# Mutating a minibinder against an Alteromonadales orphan protein

The target is an orphan protein from Alteromonadales, or possibly one domain of it. Its site is a mostly helical, arginine-rich surface with an exposed hydrophobic patch.

Target sequence: MTKAIKLNEDIYHLLVEKNFNHFTITALRNTLLALNDTYKEPDEARRFVYRQVMRLVDKGLLARDENPSPKRAQYSKTLLFKTSIFTRVTNDSIASLSQSQVIDKSFSNELLDAIKTYESEMTVLVSELEEYKRLIEANSNCYDAIVVLLEKGQARLLLIKGKLAALNNVQQVVVE

Starting minibinder, 74 residues: SNFFERMFEYFVLESKDGTERRRGSVEEILDAVINKLDAGADPKDYVVKAYDKDGNELELTIYQFMAALAYDDQ

The predicted pose of the binder on its target:
Amino acid sequence: MTKAIKLNEDIYHLLVEKNFNHFTITALRNTLLALNDTYKEPDEARRFVYRQVMRLVDKGLLARDENPSPKRAQYSKTLLFKTSIFTRVTNDSIASLSQSQVIDKSFSNELLDAIKTYESEMTVLVSELEEYKRLIEANSNCYDAIVVLLEKGQARLLLIKGKLAALNNVQQVVVE
Amino acid sequence: SNFFERMFEYFVLESKDGTERRRGSVEEILDAVINKLDAGADPKDYVVKAYDKDGNELELTIYQFMAALAYDDQ
């Protein structure tokens, strides 16, 4: 099942509708400033464009030019971009402003759902690690293979504990 | 009120060669990263470390850091 990738409406317009490719951050920002009064502050437009472009690189949808030119990195659409389906997300601030109070409840529910998901993953992982320990004790011939799984699971468990601690702290602030 | 910022107390920008380290708020570190990228720095040469109130560390590539901040831009 292919999920549509959400893009900010202005980024969608430039990359999908105007087919921008092989661009610098400065070029994309300047085009954005020319098209939309919402981005009147050049420094904020720069930050916005950096966040959006770097997000798309992180998703594998854009690639940074590996050219050693030091001055202006260029970004290009990848094959994944060309085979992906995109959905435009509007900048309508009325929905965002009205949702700040509703978002507090929706955000609290999203936070609770994330906590439940990590708690469930942690419970399963703890049981999995206990079984690896039992198998090592029962069959020393499998020690080398199982210890790799055990160490990988212990690292994952530490990460989940850290995420839960952060999410619980945020939940206490938001819910109260 | 970025969800990612609320999860972590402070951030550290570090070069992988160990010569640069800077602690700050999410906004201070965002601006520091942007200034380096504008000066031609390669994102692969840096990491951002996020710390929660208990001292737990999450290491992020520059791309991951920016992607987390872009969540509220949609």

The binder's second helix initially lies against target R46, R47 and Y50, the following loop reaches target R64 and E66, and the third helix covers the target surface from Y50 to D58. All structures and binding changes here are computed, not measured. Each step mutates the incumbent, the best binder so far.

Step 1. F3Y adds a hydroxyl to a first-helix phenylalanine with no consistent target contact. The predicted outcome is a loss of binding. The tyrosine meets target A166 and the binder shifts, but that contact does not explain the loss.

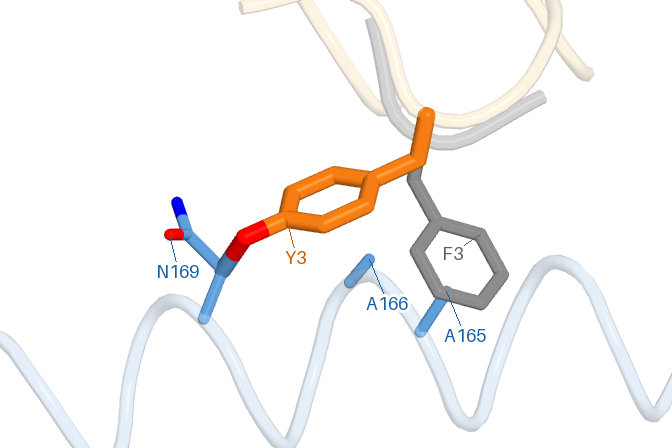
F3Y near target A165, A166 and N169, with the old side chain gray, the new one orange and target residues blue. Only one of the repeated predictions is pictured each time, with dashes for its possible hydrogen bonds; the text follows the consensus of the predictions, so the two can differ.

Step 2. R6S, I34D, G40D and Q64E come together. Binder I34 rests against target R46, R47 and Y50, while the other three make marginal contact at most. Think of the set as a large predicted downgrade. No reliable complex emerges. Putting a charge in I34's packed position is a plausible cause, though it is not isolated.

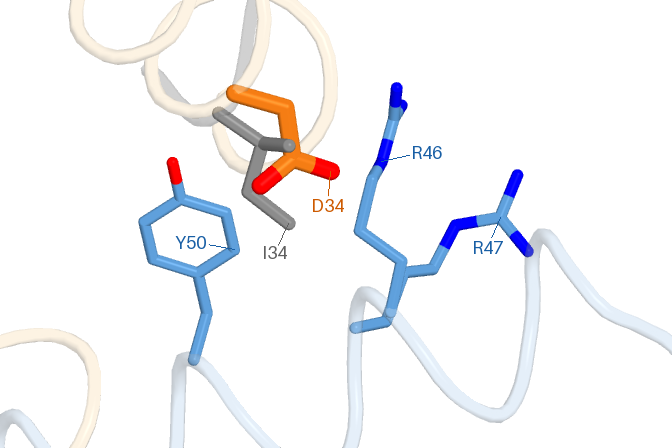
I34D overlaid on the earlier pose, beside target R46, R47 and Y50.

Step 3. D38L replaces a second-helix aspartate that forms a salt bridge with target R46 and both hydrogen-bonds to and leans on target Y50. The prediction is strongly unfavorable. The binder's placement becomes uncertain, probably because leucine cannot replace the carboxylate's polar interactions.

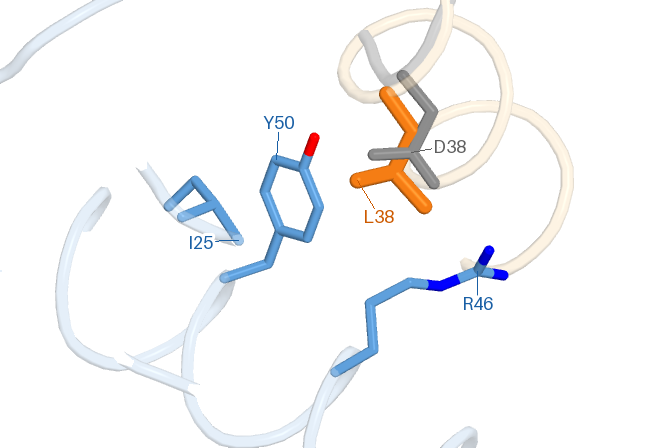
D38L overlaid on the earlier pose, beside target R46 and Y50.

Step 4. D31T, I34R, D54A and L69A alter a salt bridge to target R47, the packed isoleucine, a loop residue without steady contacts and a leucine against target R51, respectively. The variant is predicted to reduce affinity sharply and has no dependable pose. Removing acids and adding arginine probably suits this basic surface poorly.

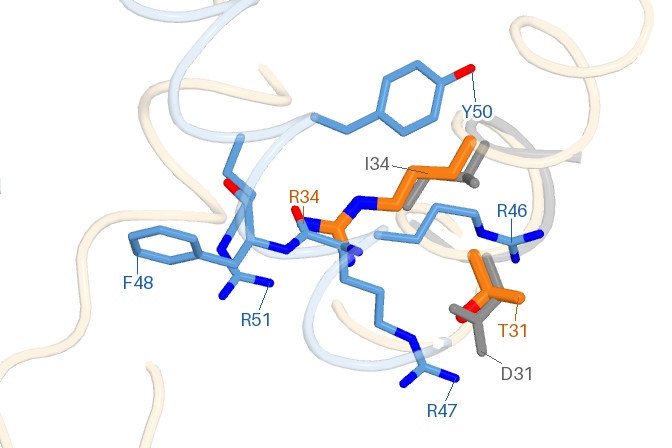
I34R and D31T overlaid on the earlier pose, near target R46, R47 and Y50.

Step 5. G40S changes a loop glycine that grazes target R64 and P70. With this mutation, modelled affinity is compromised. Serine hydrogen-bonds to the backbone of target K71 and binder L37 reaches target M54, but the shifted binder loses the salt bridge from its D42 to target R64, apparently a poor trade.

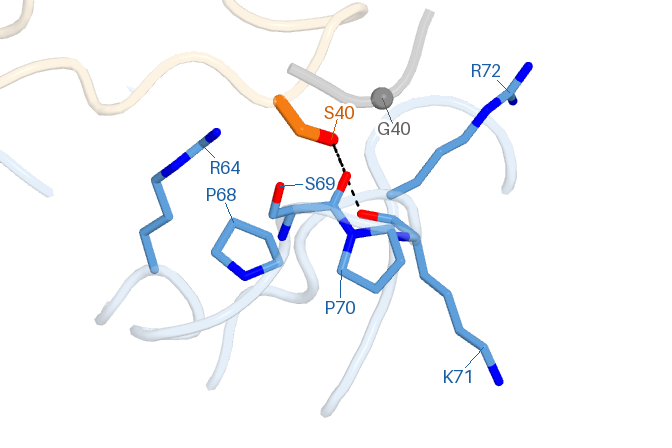
G40S with target R64, P70 and K71.

Step 6. Q74F replaces the terminal glutamine, which only brushes target K6, R55 and V89. The outcome is no real change in predicted binding, so the incumbent stays. In a shifted pose, the ring lies against those three residues plus target L7 and N8. Extra contact at a presumably mobile terminus may be worth little.

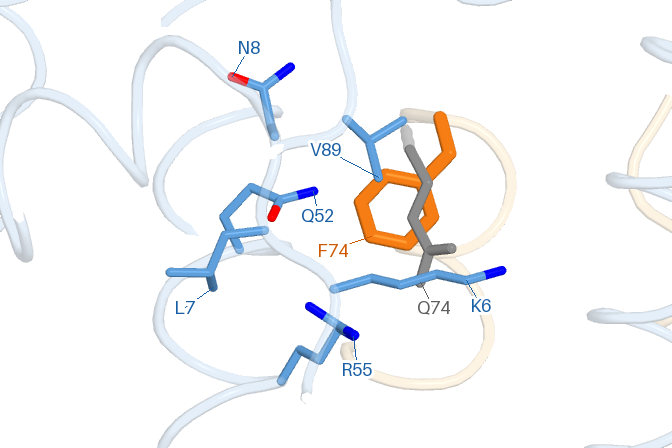
Q74F in the new pose, near target K6, L7, N8, R55 and V89.

Step 7. L37K substitutes a second-helix leucine resting on target Y50. Think of it as a major downgrade in computed binding. The complex is poorly defined, suggesting that the tyrosine needs a nonpolar neighbor and that another positive charge is unwelcome.

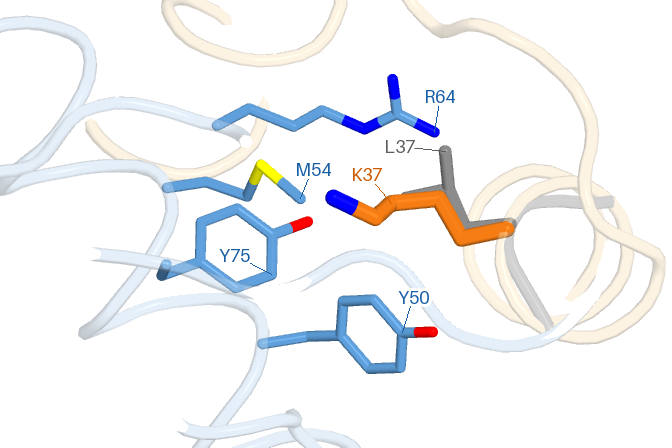
L37K overlaid on the earlier pose, near target Y50, M54 and R64.

Step 8. D73E lengthens a tail aspartate that contacts target F48, pairs with target R51 and hydrogen-bonds to target Q52. The prediction is favorable, and this becomes the incumbent. Glutamate keeps the salt bridge but gives up the other two partners, while a shift brings binder M7 against target N169. The longer reach may let the charges pair more comfortably.

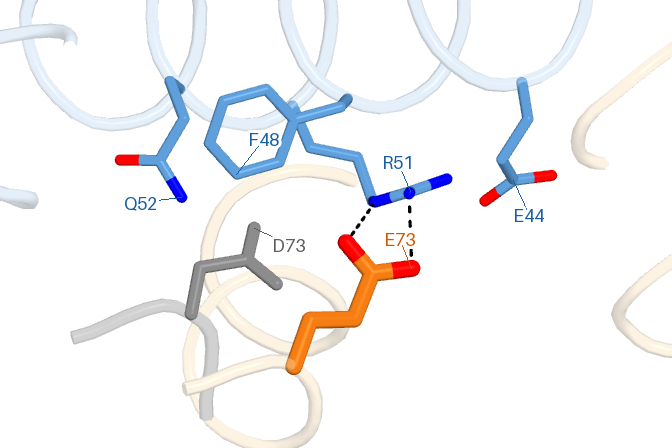
D73E with target F48, R51 and Q52.

Step 9. P43E, E59T, A70D and Y71D are combined. Binder P43 rests on target R64, A70 sits against target R51 and R55, Y71 skims target I103, and E59 has no regular partner. The variant is expected to reduce affinity greatly, and it cannot be placed reliably. Aspartate may fit badly in the alanine's close quarters, but any of the four could contribute.

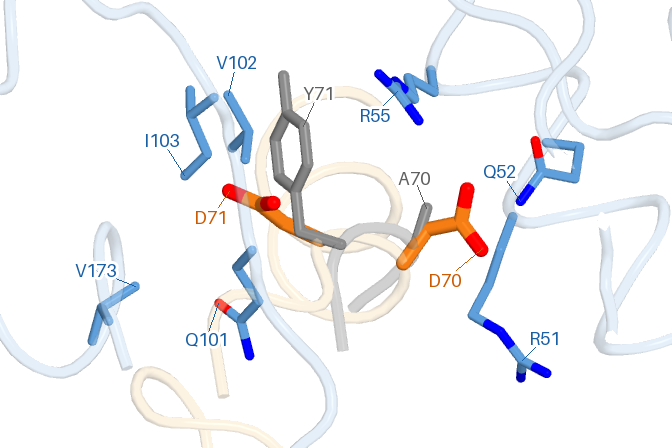
Y71D and A70D overlaid on the earlier pose, near target R51, R55 and I103.

Step 10. F3Y, E28K, A67S and D72P arrive together. Binder A67 lies against target R55, while binder F3 and D72 make glancing contacts and E28 none that lasts. Predicted affinity is severely compromised. With no trustworthy pose the cause is unclear, although F3Y is already unfavorable alone and proline could distort the tail.

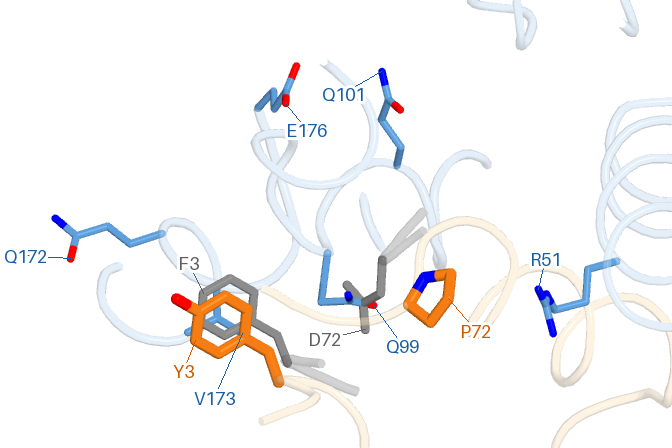
F3Y and D72P with target Q99, Q172 and V173.

Step 11. M66W enlarges a third-helix methionine lying against target R51 and M54. The predicted outcome is a large loss of binding. No convincing arrangement is found, perhaps because the rigid double ring is too bulky for this central position.

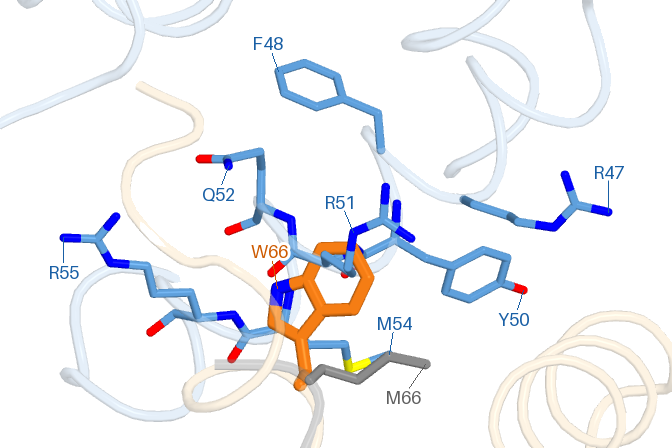
M66W overlaid on the earlier pose, among target Y50, R51 and M54.

Step 12. P43N, Y71E, D72T and E73Q change the proline on target R64, two peripheral residues and the glutamate paired with target R51. Think of these as a predicted downgrade. The binder shifts and its E71 forms salt bridges with target R55 and K59, but its N43, T72 and Q73 have no stable partners. The lost contacts may outweigh the new ones.

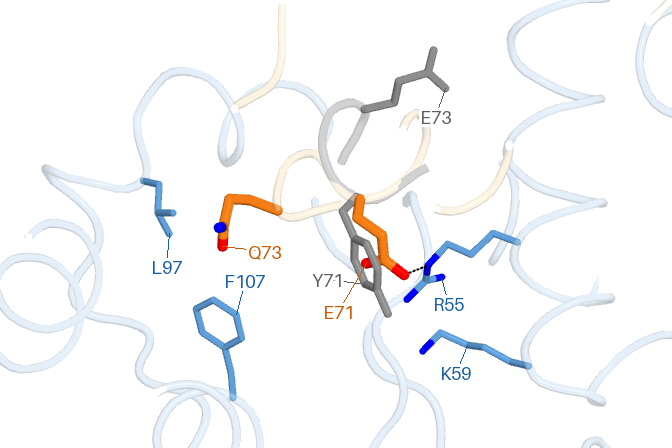
E73Q and Y71E in the new pose, with target R55 and K59.

Step 13. P43E alone replaces the loop proline resting on target R64. The computed effect is strongly unfavorable, leaving the pose unresolved. Proline's shape and backbone restraint probably matter more than a possible charge pair, and this mutation could suffice to explain step 9.

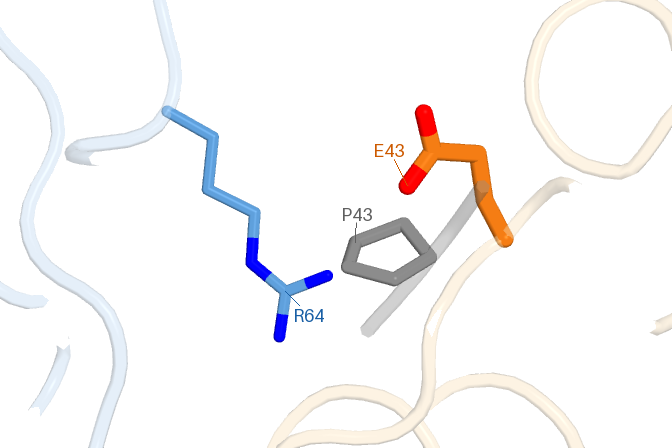
P43E beside target R64.

Step 14. E73Y exchanges the glutamate paired with target R51 for an aromatic residue. For the modelled complex, this greatly reduces affinity. The binder has no clear placement, which fits a need for negative charge here: aspartate and glutamate both make the salt bridge, whereas glutamine loses contact in step 12.

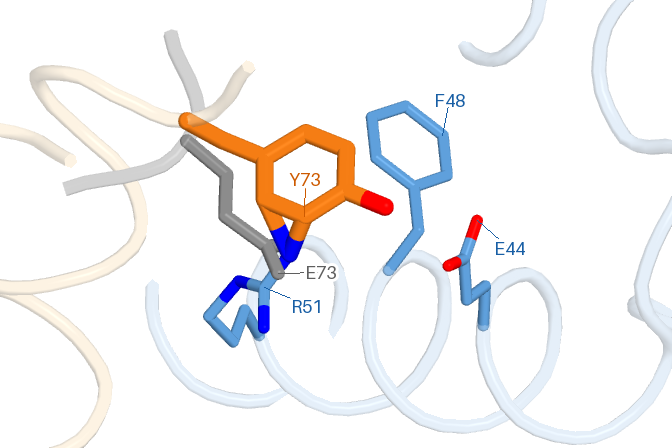
E73Y with target E44, F48 and R51.

Step 15. A41T, Y63K, M66R and A67L change a loop alanine whose backbone bonds to target R64 and three helix residues that together cover target R51, M54, R55, V57 and D58. Expected affinity is badly compromised, and no credible complex forms. Two positive charges on the binder's hydrophobic face are a likely, though unisolated, cause.

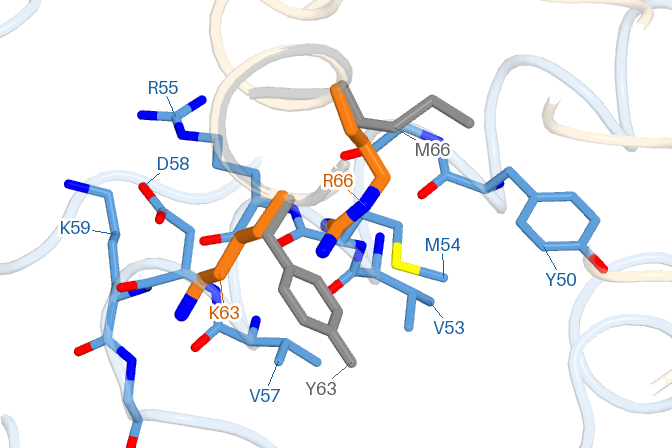
M66R and Y63K overlaid on the earlier pose, near target R51, M54, V57 and D58.

Step 16. L30E replaces a second-helix leucine lying against target R47. The outcome is a predicted gain in binding, and the mutation joins D73E in the incumbent. Glutamate keeps that contact and adds a salt bridge to target R51, while a shift brings binder M66 onto target Y50. The acid seems to add charge pairing without sacrificing packing.

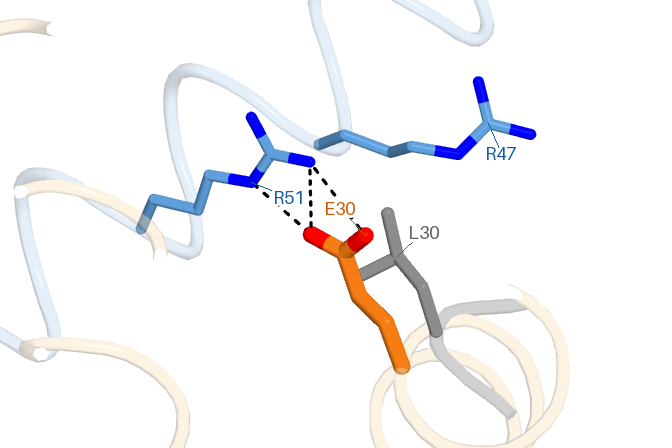
L30E with target R47 and R51.

Step 17. M7Q, V26S, D42S and M66F are combined. In the incumbent, M7 and V26 lack steady contacts, D42 only grazes target R64, and M66 sits against target Y50, R51 and M54. Think of the set as a predicted upgrade, with all four carried forward. Binder F66 keeps methionine's partners, S42 hydrogen-bonds to target E66, and Q74 settles against target R55 as the pose shifts. Binder Q7 and S26 remain unengaged. Phenylalanine may fit where tryptophan cannot, but no single mutation can take the credit.

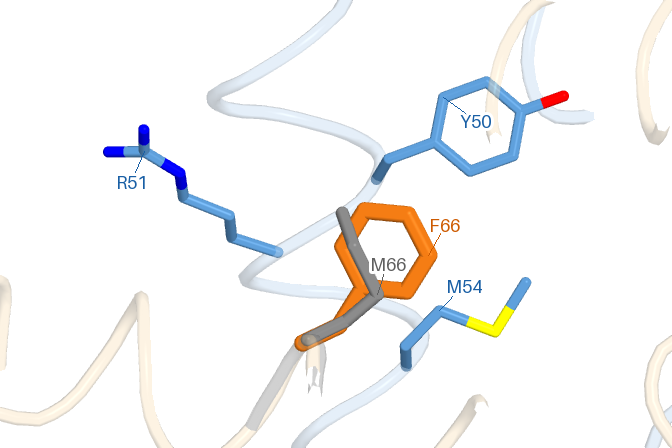
M66F in the new pose, with target Y50, R51 and M54.

Step 18. Y71E changes a third-helix tyrosine that now has no persistent target contact. The prediction shows essentially no effect, and the incumbent stays. Glutamate merely brushes target R55, without the salt bridges of step 12, which probably depend on that variant's pose.

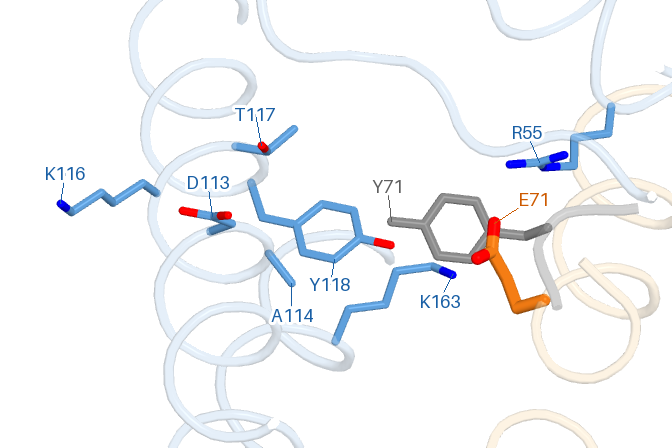
Y71E with target R55 and other surrounding target residues.

The best design comes from step 17. It carries M7Q, V26S, L30E, D42S, M66F and D73E, has a confidently modelled interface, and is predicted to bind far better than the start.

Final sequence: SNFFERQFEYFVLESKDGTERRRGSSEEIEDAVINKLDAGASPKDYVVKAYDKDGNELELTIYQFFAALAYDEQ

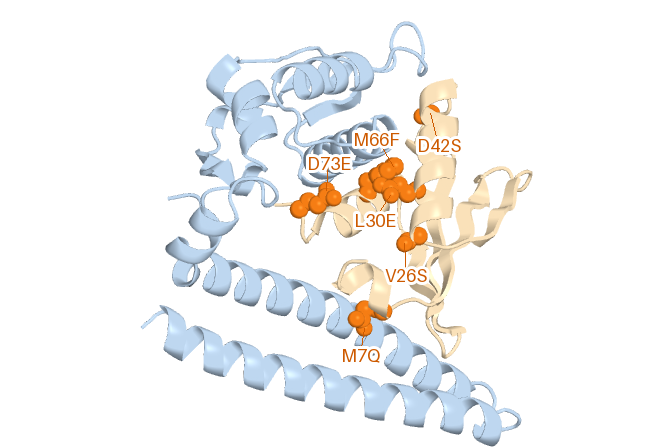
The final complex, with the target pale blue, the binder pale orange and side chains that differ from the start as orange spheres.

The predictions favor a hydrophobic center bordered by acids. Binder I34, L37, Y63 and F66 cover the patch around target Y50 and M54, with A67, L69 and A70 packed alongside. Position 66 accommodates methionine or phenylalanine. Around this center, binder D38 pairs with target R46, D31 with target R47, and E30 and E73 with target R51, glutamate being preferred to aspartate at 73. In the binder's loop, proline is favored at 43, and serine at 42 can reach target E66.

The predictions argue against charges in the hydrophobic center, tryptophan at 66, replacing P43, and removing the acids at 38 or 73. New peripheral contacts, as at binder positions 3, 40 and 74, bring no predicted benefit by themselves. An added acid appears to help where it reaches an arginine while preserving the packing already there.